The target, a nuclear transport factor 2 family protein from Bacteroidota: MRKLFIAFIAMAMLSACGNKTTPVAEEKPYDLEEVKTFIDSANKVYGDRFKTNDTAYYAATYCKDAVIMPEQMPQVSGRDGIRNFNYDEGKNKDFKVVISATSVYGGPDAVIEEGYYTFPGDDGVIVDKGKFIAIWKQEDGKWKLYREIWNTDNAPSK

The starting binder, a nanobody: QVQLVESGGGLVQPGGSLRLSCAASGSTVSFYGMGWYRQAPGEQRESVASMNRAGDTGYADSVKGRFTISRDNAKNTVALQMNSLKPEDTAVYYCHALNVNPRSLRSYWGQGTQVTVSS

Predicted complex (target, then binder):
């Protein structure tokens, strides 16, 4: 499958072919808009799918070697570590996070997502709001979260 | 990471007051959205009061004007002052800490303290 070098094929692919050159105007092995559409769809379902023990969800969502970087605590490494870090089951179904990607860019090896999040609470108080950068990579042909760092827009009170 | 221990529960007559305290260890309360929940026998756990990291507070309608959540960063505690208590406030009260990220939450709970309001 594949591959013989980038581009040859639209690519790449068939290559056929002896003299494969890199870029031609008509190569489309990679479509950022499709990735952005996928990311937007994934962002809409996080509130419905938070589960601390749902291994299928985490396998579909995070790279095996993913890392998240919470504010003011050590990073959490690995899909299993991220699953264990997450919200205690039974209480998280009442929370909805709103994730808005404001910029998505990159290539087939890594896509960067920049955005904002808002977490409204049950009582009308915004629990948190802030901004993040996430890196997505392909694992087994699927886009999954590879890295994510965020921090709050809320000034800490004294 | 953070561990939460509640204290201050007990038996009180209607109209009385209690102050619950939640001591945190292993991390600092200002890193979290903090809250108090309660659960009466046979009922679902419900939010009572919350405070985000910026110090904004929220309350369930049933306790507004009677309960006040506060945070003491120097003592690493969160408190719930409960005034004008009613029999329907009888429940186990739980301290709650929430760490939020864009795609997941981390919630921490204390073991609870019983509040009983009866004449």

The site combines a largely aromatic pocket (target Y46, F50, F85, Y117, F119, F132 and W150, alongside acidic E113 and E148), a strand segment spanning G121 to D128, and the C-terminal tail. The binder's CDR3 occupies the pocket, while CDR2 meets the strand and tail. Numbering is sequential along each chain, and all edits are to the binder. Structures and effects alike are computed, not measured experimentally.

## Design 1: N101D and P102L

Following N101D and P102L in CDR3, predicted affinity increases over the starting binder. D101 adds a hydrogen bond to target W150, which N101 only touched. L102 keeps proline's contacts with target I99, Y117, F132 and W150 but leaves E148. Leucine plausibly suits this hydrophobic wall, though either edit could be responsible. Both are carried forward.

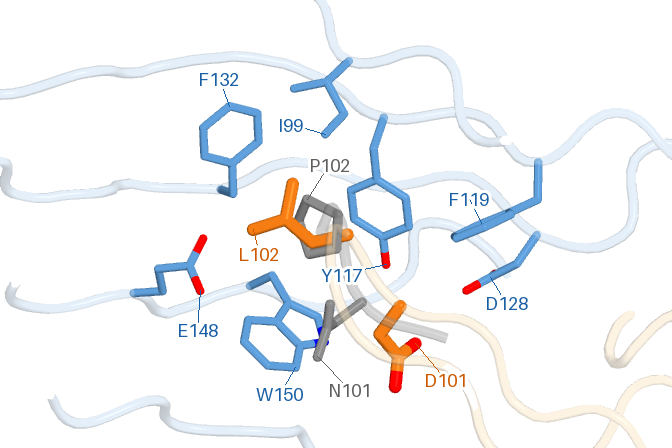
P102L and N101D near target Y117, F132 and W150, with old side chains gray, new ones orange and target residues blue. In every panel, a dashed line is a polar contact in that particular model; some don't hold up in repeat predictions, and the text doesn't count them.

## Design 2: L102G and R103E

The binder bearing L102G and R103E is predicted to stick far worse than the running best. No reliable pose emerges. Binder R103 had formed salt bridges with target E113 and E148 and a hydrogen bond to N43. Glutamate would probably be repelled there, while glycine removes the hydrophobic side chain at 102.

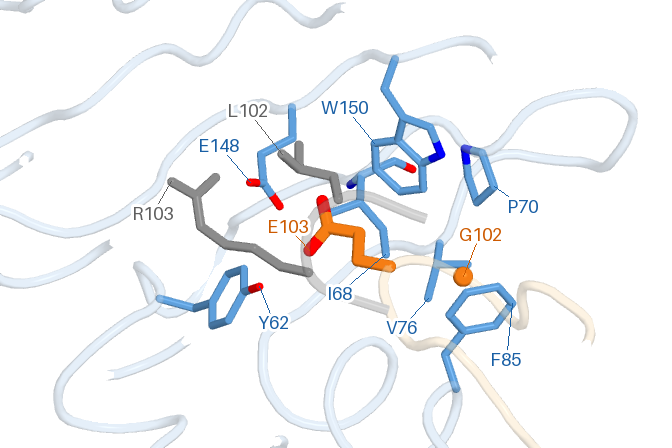
R103E and L102G, laid onto the earlier design's pose, near target F85, E148 and W150.

## Design 3: R103N and S107H

With R103N and S107H, predicted binding moves sharply downward. Again the pose is uncertain. Asparagine lacks arginine's charge and reach toward the target glutamates, and histidine might disturb the backbone pairing of binder S107 with target Y87 and E89. Their effects cannot be separated.

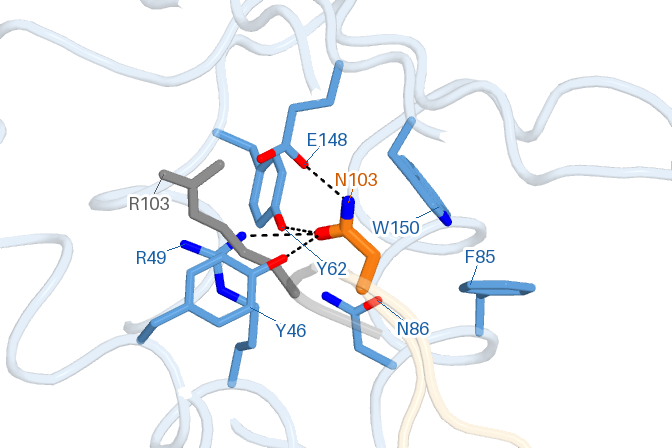
R103N near target Y46, E148 and W150.

## Design 4: G33Y and L105M

Predicted affinity following G33Y and L105M increases relative to the running best. In CDR1, G33 made no lasting contact, whereas Y33 lies against target V125 and V127. M105 reproduces leucine's contacts with target F50, D88 and F95 and its backbone hydrogen bonds. Covering the valines may help, but neither edit is tested alone. Both are kept.

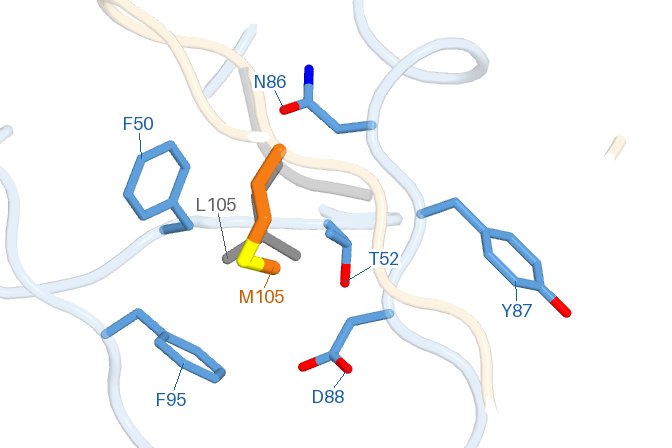
L105M near target F50, D88 and F95.

## Design 5: V100A

The binder bearing V100A is predicted to stick better than the running best. Alanine retains valine's contact with target F119 and gives up V127. Meanwhile, binder Y33 gains target G121 and I126, and binder F31 reaches M73. A smaller residue may let the neighboring loops settle closer. The edit is carried forward.

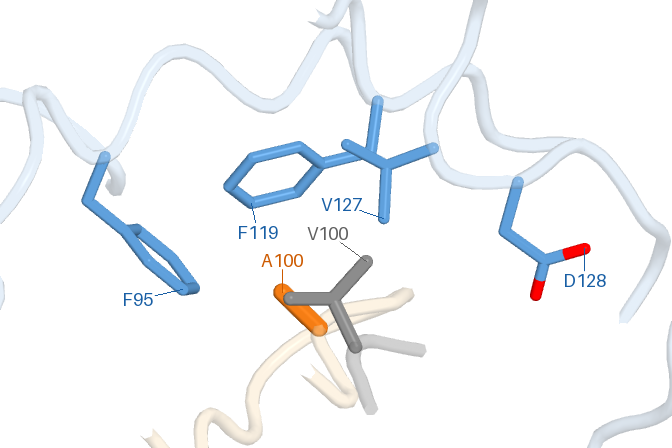
V100A near target F119 and V127.

## Design 6: N52H

N52H in CDR2 sends predicted binding steeply downward. Asparagine touched target V125 and hydrogen-bonded to the I126 backbone. Histidine bonds to the backbone of both I126 and V127, but binder Y33 loses its contacts with target G121 and D122. The ring may displace its neighbors, outweighing the added bond.

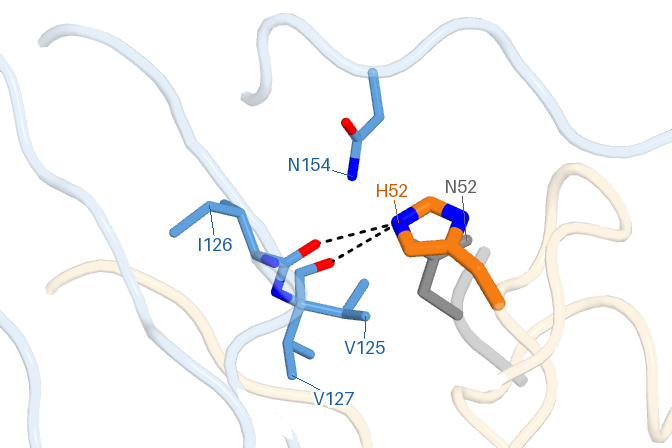
N52H near target V125, I126 and V127.

## Design 7: A100P

Following A100P, predicted affinity falls far below that of the running best. Proline meets target V127 and D128 in place of F119, and binder Y33 again loses G121 and D122. Its rigid ring probably reshapes a part of CDR3 that alanine fits well.

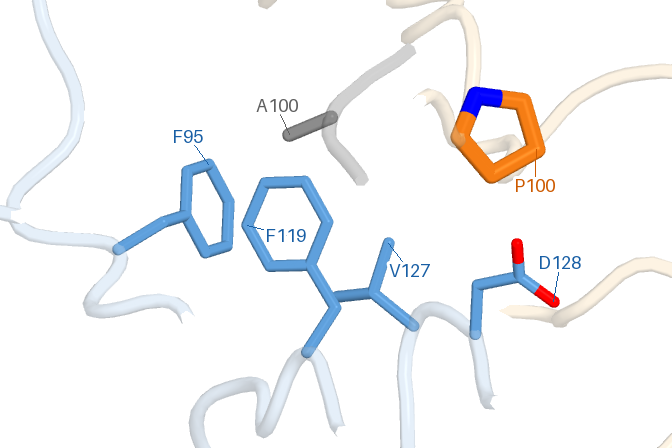
A100P near target F119, V127 and D128.

## Design 8: Y33D and R106M

The binder bearing Y33D and R106M is expected to stick worse than the running best. Y33 spanned target G121 and V125 to V127 and hydrogen-bonded to the D122 backbone; aspartate keeps only V127 and brings negative charge toward an acidic loop. M106 loses arginine's contacts with target M73 and F85. Either change could account for the decline.

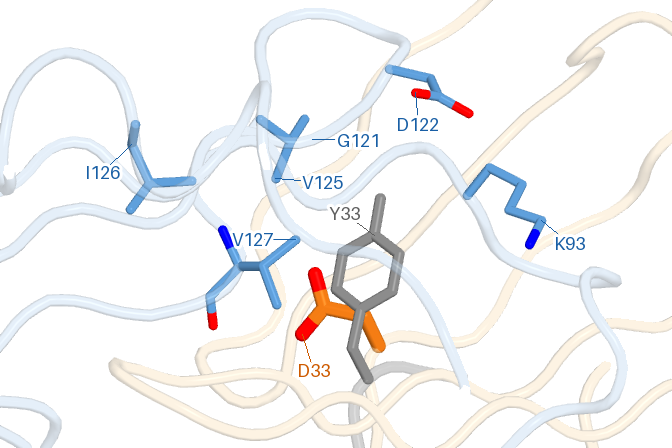
Y33D near target D122, V125 and V127.

## Design 9: R53H

R53H in CDR2 leaves predicted binding about level. Arginine's salt bridge with target E71 and backbone bond with S157 disappear. Histidine instead rests against target N154, P156 and S157 and hydrogen-bonds to the A155 backbone, apparently an even trade. The running best keeps R53.

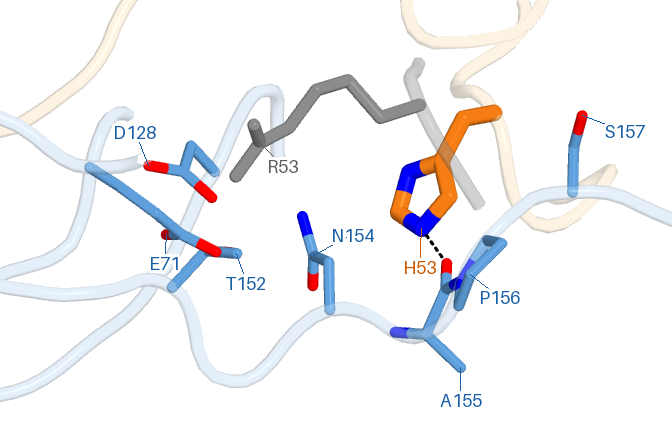
R53H near target E71, N154, P156 and S157.

## Design 10: D101F and R103Y

Predicted affinity following D101F and R103Y decreases greatly from the running best. F101 leaves target Y117 and W150 for E71, forfeiting aspartate's hydrogen bond. Y103 finds aromatic partners in target Y46, F85 and W150 but cannot form the salt bridges. Hydrophobic contact seems a poor replacement for these polar interactions.

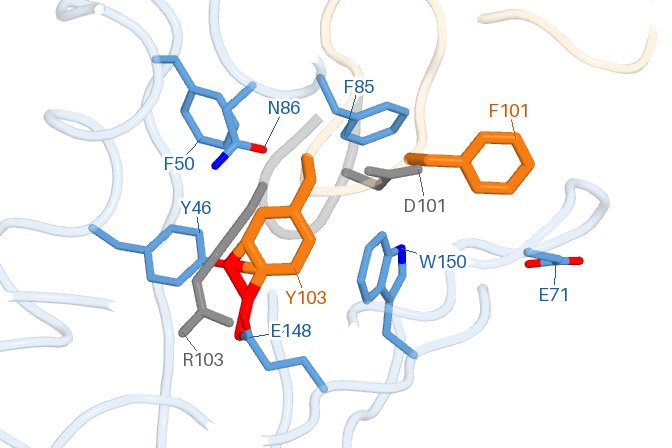
R103Y and D101F near target E71, F85 and W150, with the old binder laid onto the new pose.

## Design 11: S50R and N52T

The binder bearing S50R and N52T is predicted to stick less well than the running best. S50 only grazed target D122, D123 and V125, and arginine finds no stable partner despite the nearby acids. T52 loses the hydrogen bond to the target I126 backbone, perhaps because it is shorter than asparagine. Binder Y33 also loses several strand contacts.

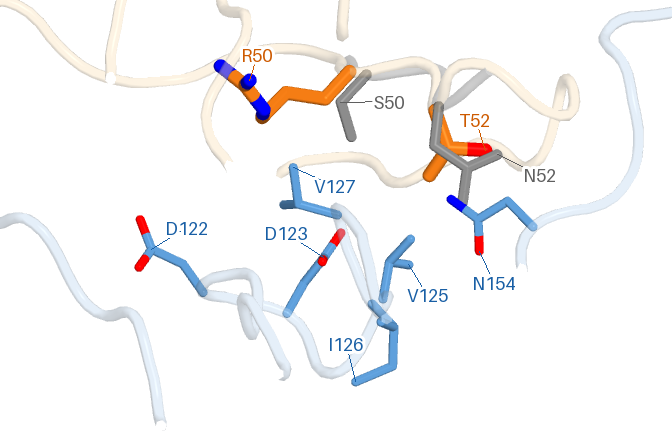
N52T and S50R near target D123, V125 and I126.

## Design 12: Y33N

Y33N produces no clear shift in predicted binding. Asparagine retains only target V127 from tyrosine's broad footprint, and the contacts do not explain why this costs so little. The ring thus appears dispensable, and the decline in design 8 may reflect aspartate's charge or R106M. Y33 stays in the running best.

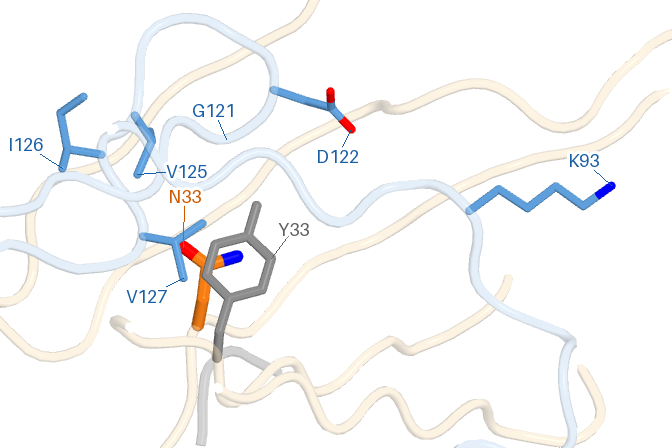
Y33N near target G121, V125 and V127.

## Design 13: G58S

Following G58S in CDR2, predicted affinity decreases relative to the running best. Glycine only brushed target D123 and V125. Serine makes fuller contact with V125, but binder Y33 and Y37 both lose hydrogen bonds to target D122. Even a small side chain may nudge this region out of place.

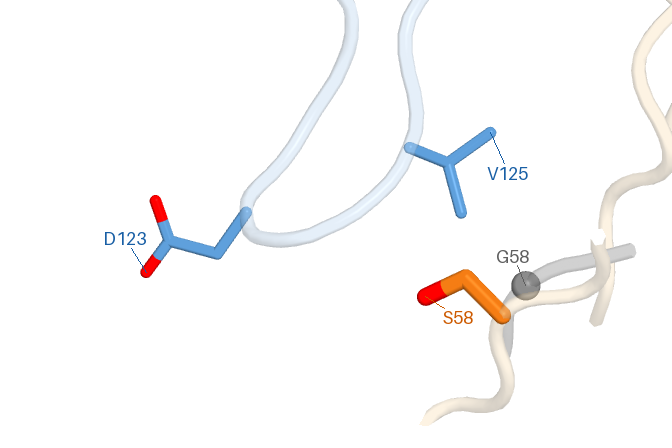
G58S near target D123 and V125.

## Design 14: F31Y and Y33R

The binder bearing F31Y and Y33R is modelled as sticking worse than the running best. Residue 31 moves from target M73 to P156. R33 forms salt bridges with target D122 and D123 but keeps only V127 of tyrosine's hydrophobic contacts. Exposed charge pairs may offer little against the cost of shedding water, although F31Y could equally be responsible.

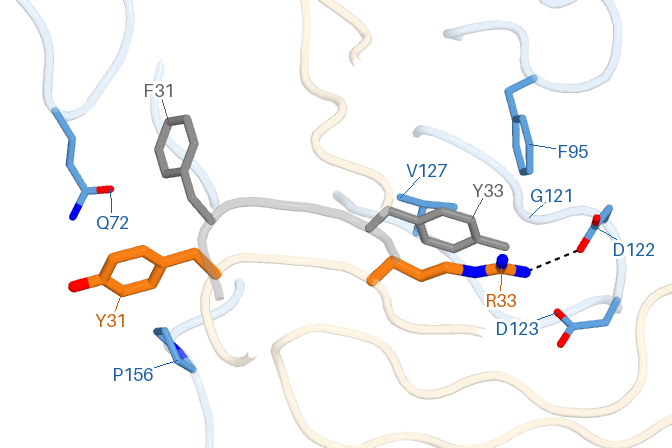
Y33R and F31Y near target D122, D123 and P156.

## Design 15: A100V and R103K

With A100V and R103K, predicted binding turns sharply downward. V100 regains target V127 alongside F119, reversing the favorable edit of design 5. Lysine keeps the salt bridge to target E148 and bonds to Y62, but loses E113 and N43. Its single amino group probably cannot replace arginine's broad guanidinium group, so both edits may contribute.

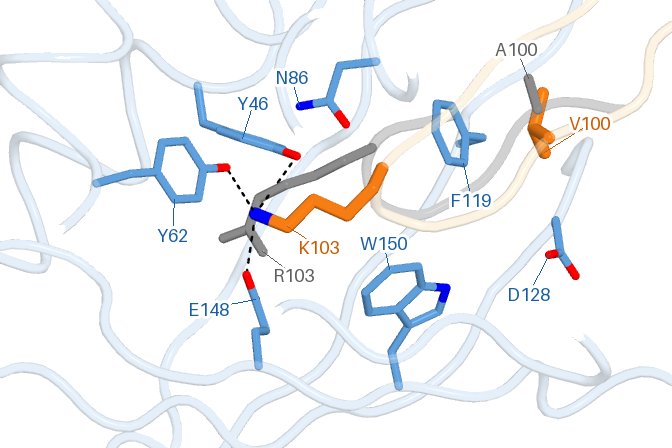
R103K and A100V near target Y62, F119 and E148, with the old binder laid onto the new pose.

## Design 16: R103I

Predicted affinity following R103I decreases relative to the running best. Isoleucine nestles against target Y46, I68, F85 and W150 but gives up both salt bridges and the N43 hydrogen bond. This single edit supports a preference for arginine, with hydrophobic contact perhaps compensating in part.

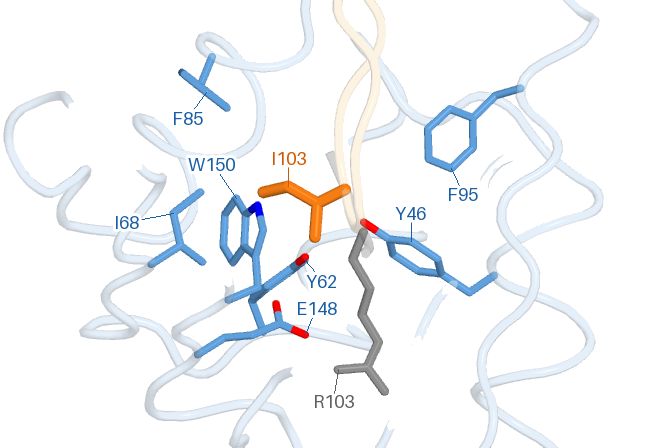
R103I near target Y46, I68, F85 and W150.

## Overall best

Design 5, carrying G33Y, V100A, N101D, P102L and L105M, is the overall best, with a confidently modelled interface and far better predicted binding than the start.

Its sequence: QVQLVESGGGLVQPGGSLRLSCAASGSTVSFYYMGWYRQAPGEQRESVASMNRAGDTGYADSVKGRFTISRDNAKNTVALQMNSLKPEDTAVYYCHALNADLRSMRSYWGQGTQVTVSS

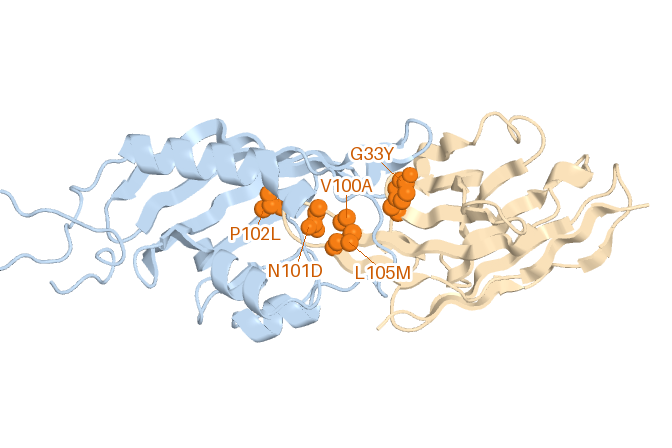
The final complex, with the target pale blue, the binder pale orange and side chains that differ from the start as orange spheres.

The predictions favor a CDR3 that matches both the hydrophobic and the acidic parts of the pocket. Binder position 103 is best served by arginine, reaching target E113, E148 and N43; every design replacing it fares worse. Position 100 favors a small alanine beside target F119. Aspartate at 101 bonding to target W150, leucine at 102 against Y117 and F132, and methionine at 105 against F50 and F95 are favored in combination, with their individual contributions unresolved.

Along the target strand, the predictions favor asparagine at binder 52, bonding to the I126 backbone, and glycine at 58. Position 33 accepts neutral tyrosine or asparagine, and 53 accepts arginine or histidine. They argue against valine or proline at 100, histidine at 52 and serine at 58 and, less certainly because those edits come in pairs, against charge at 33 or arginine at 50.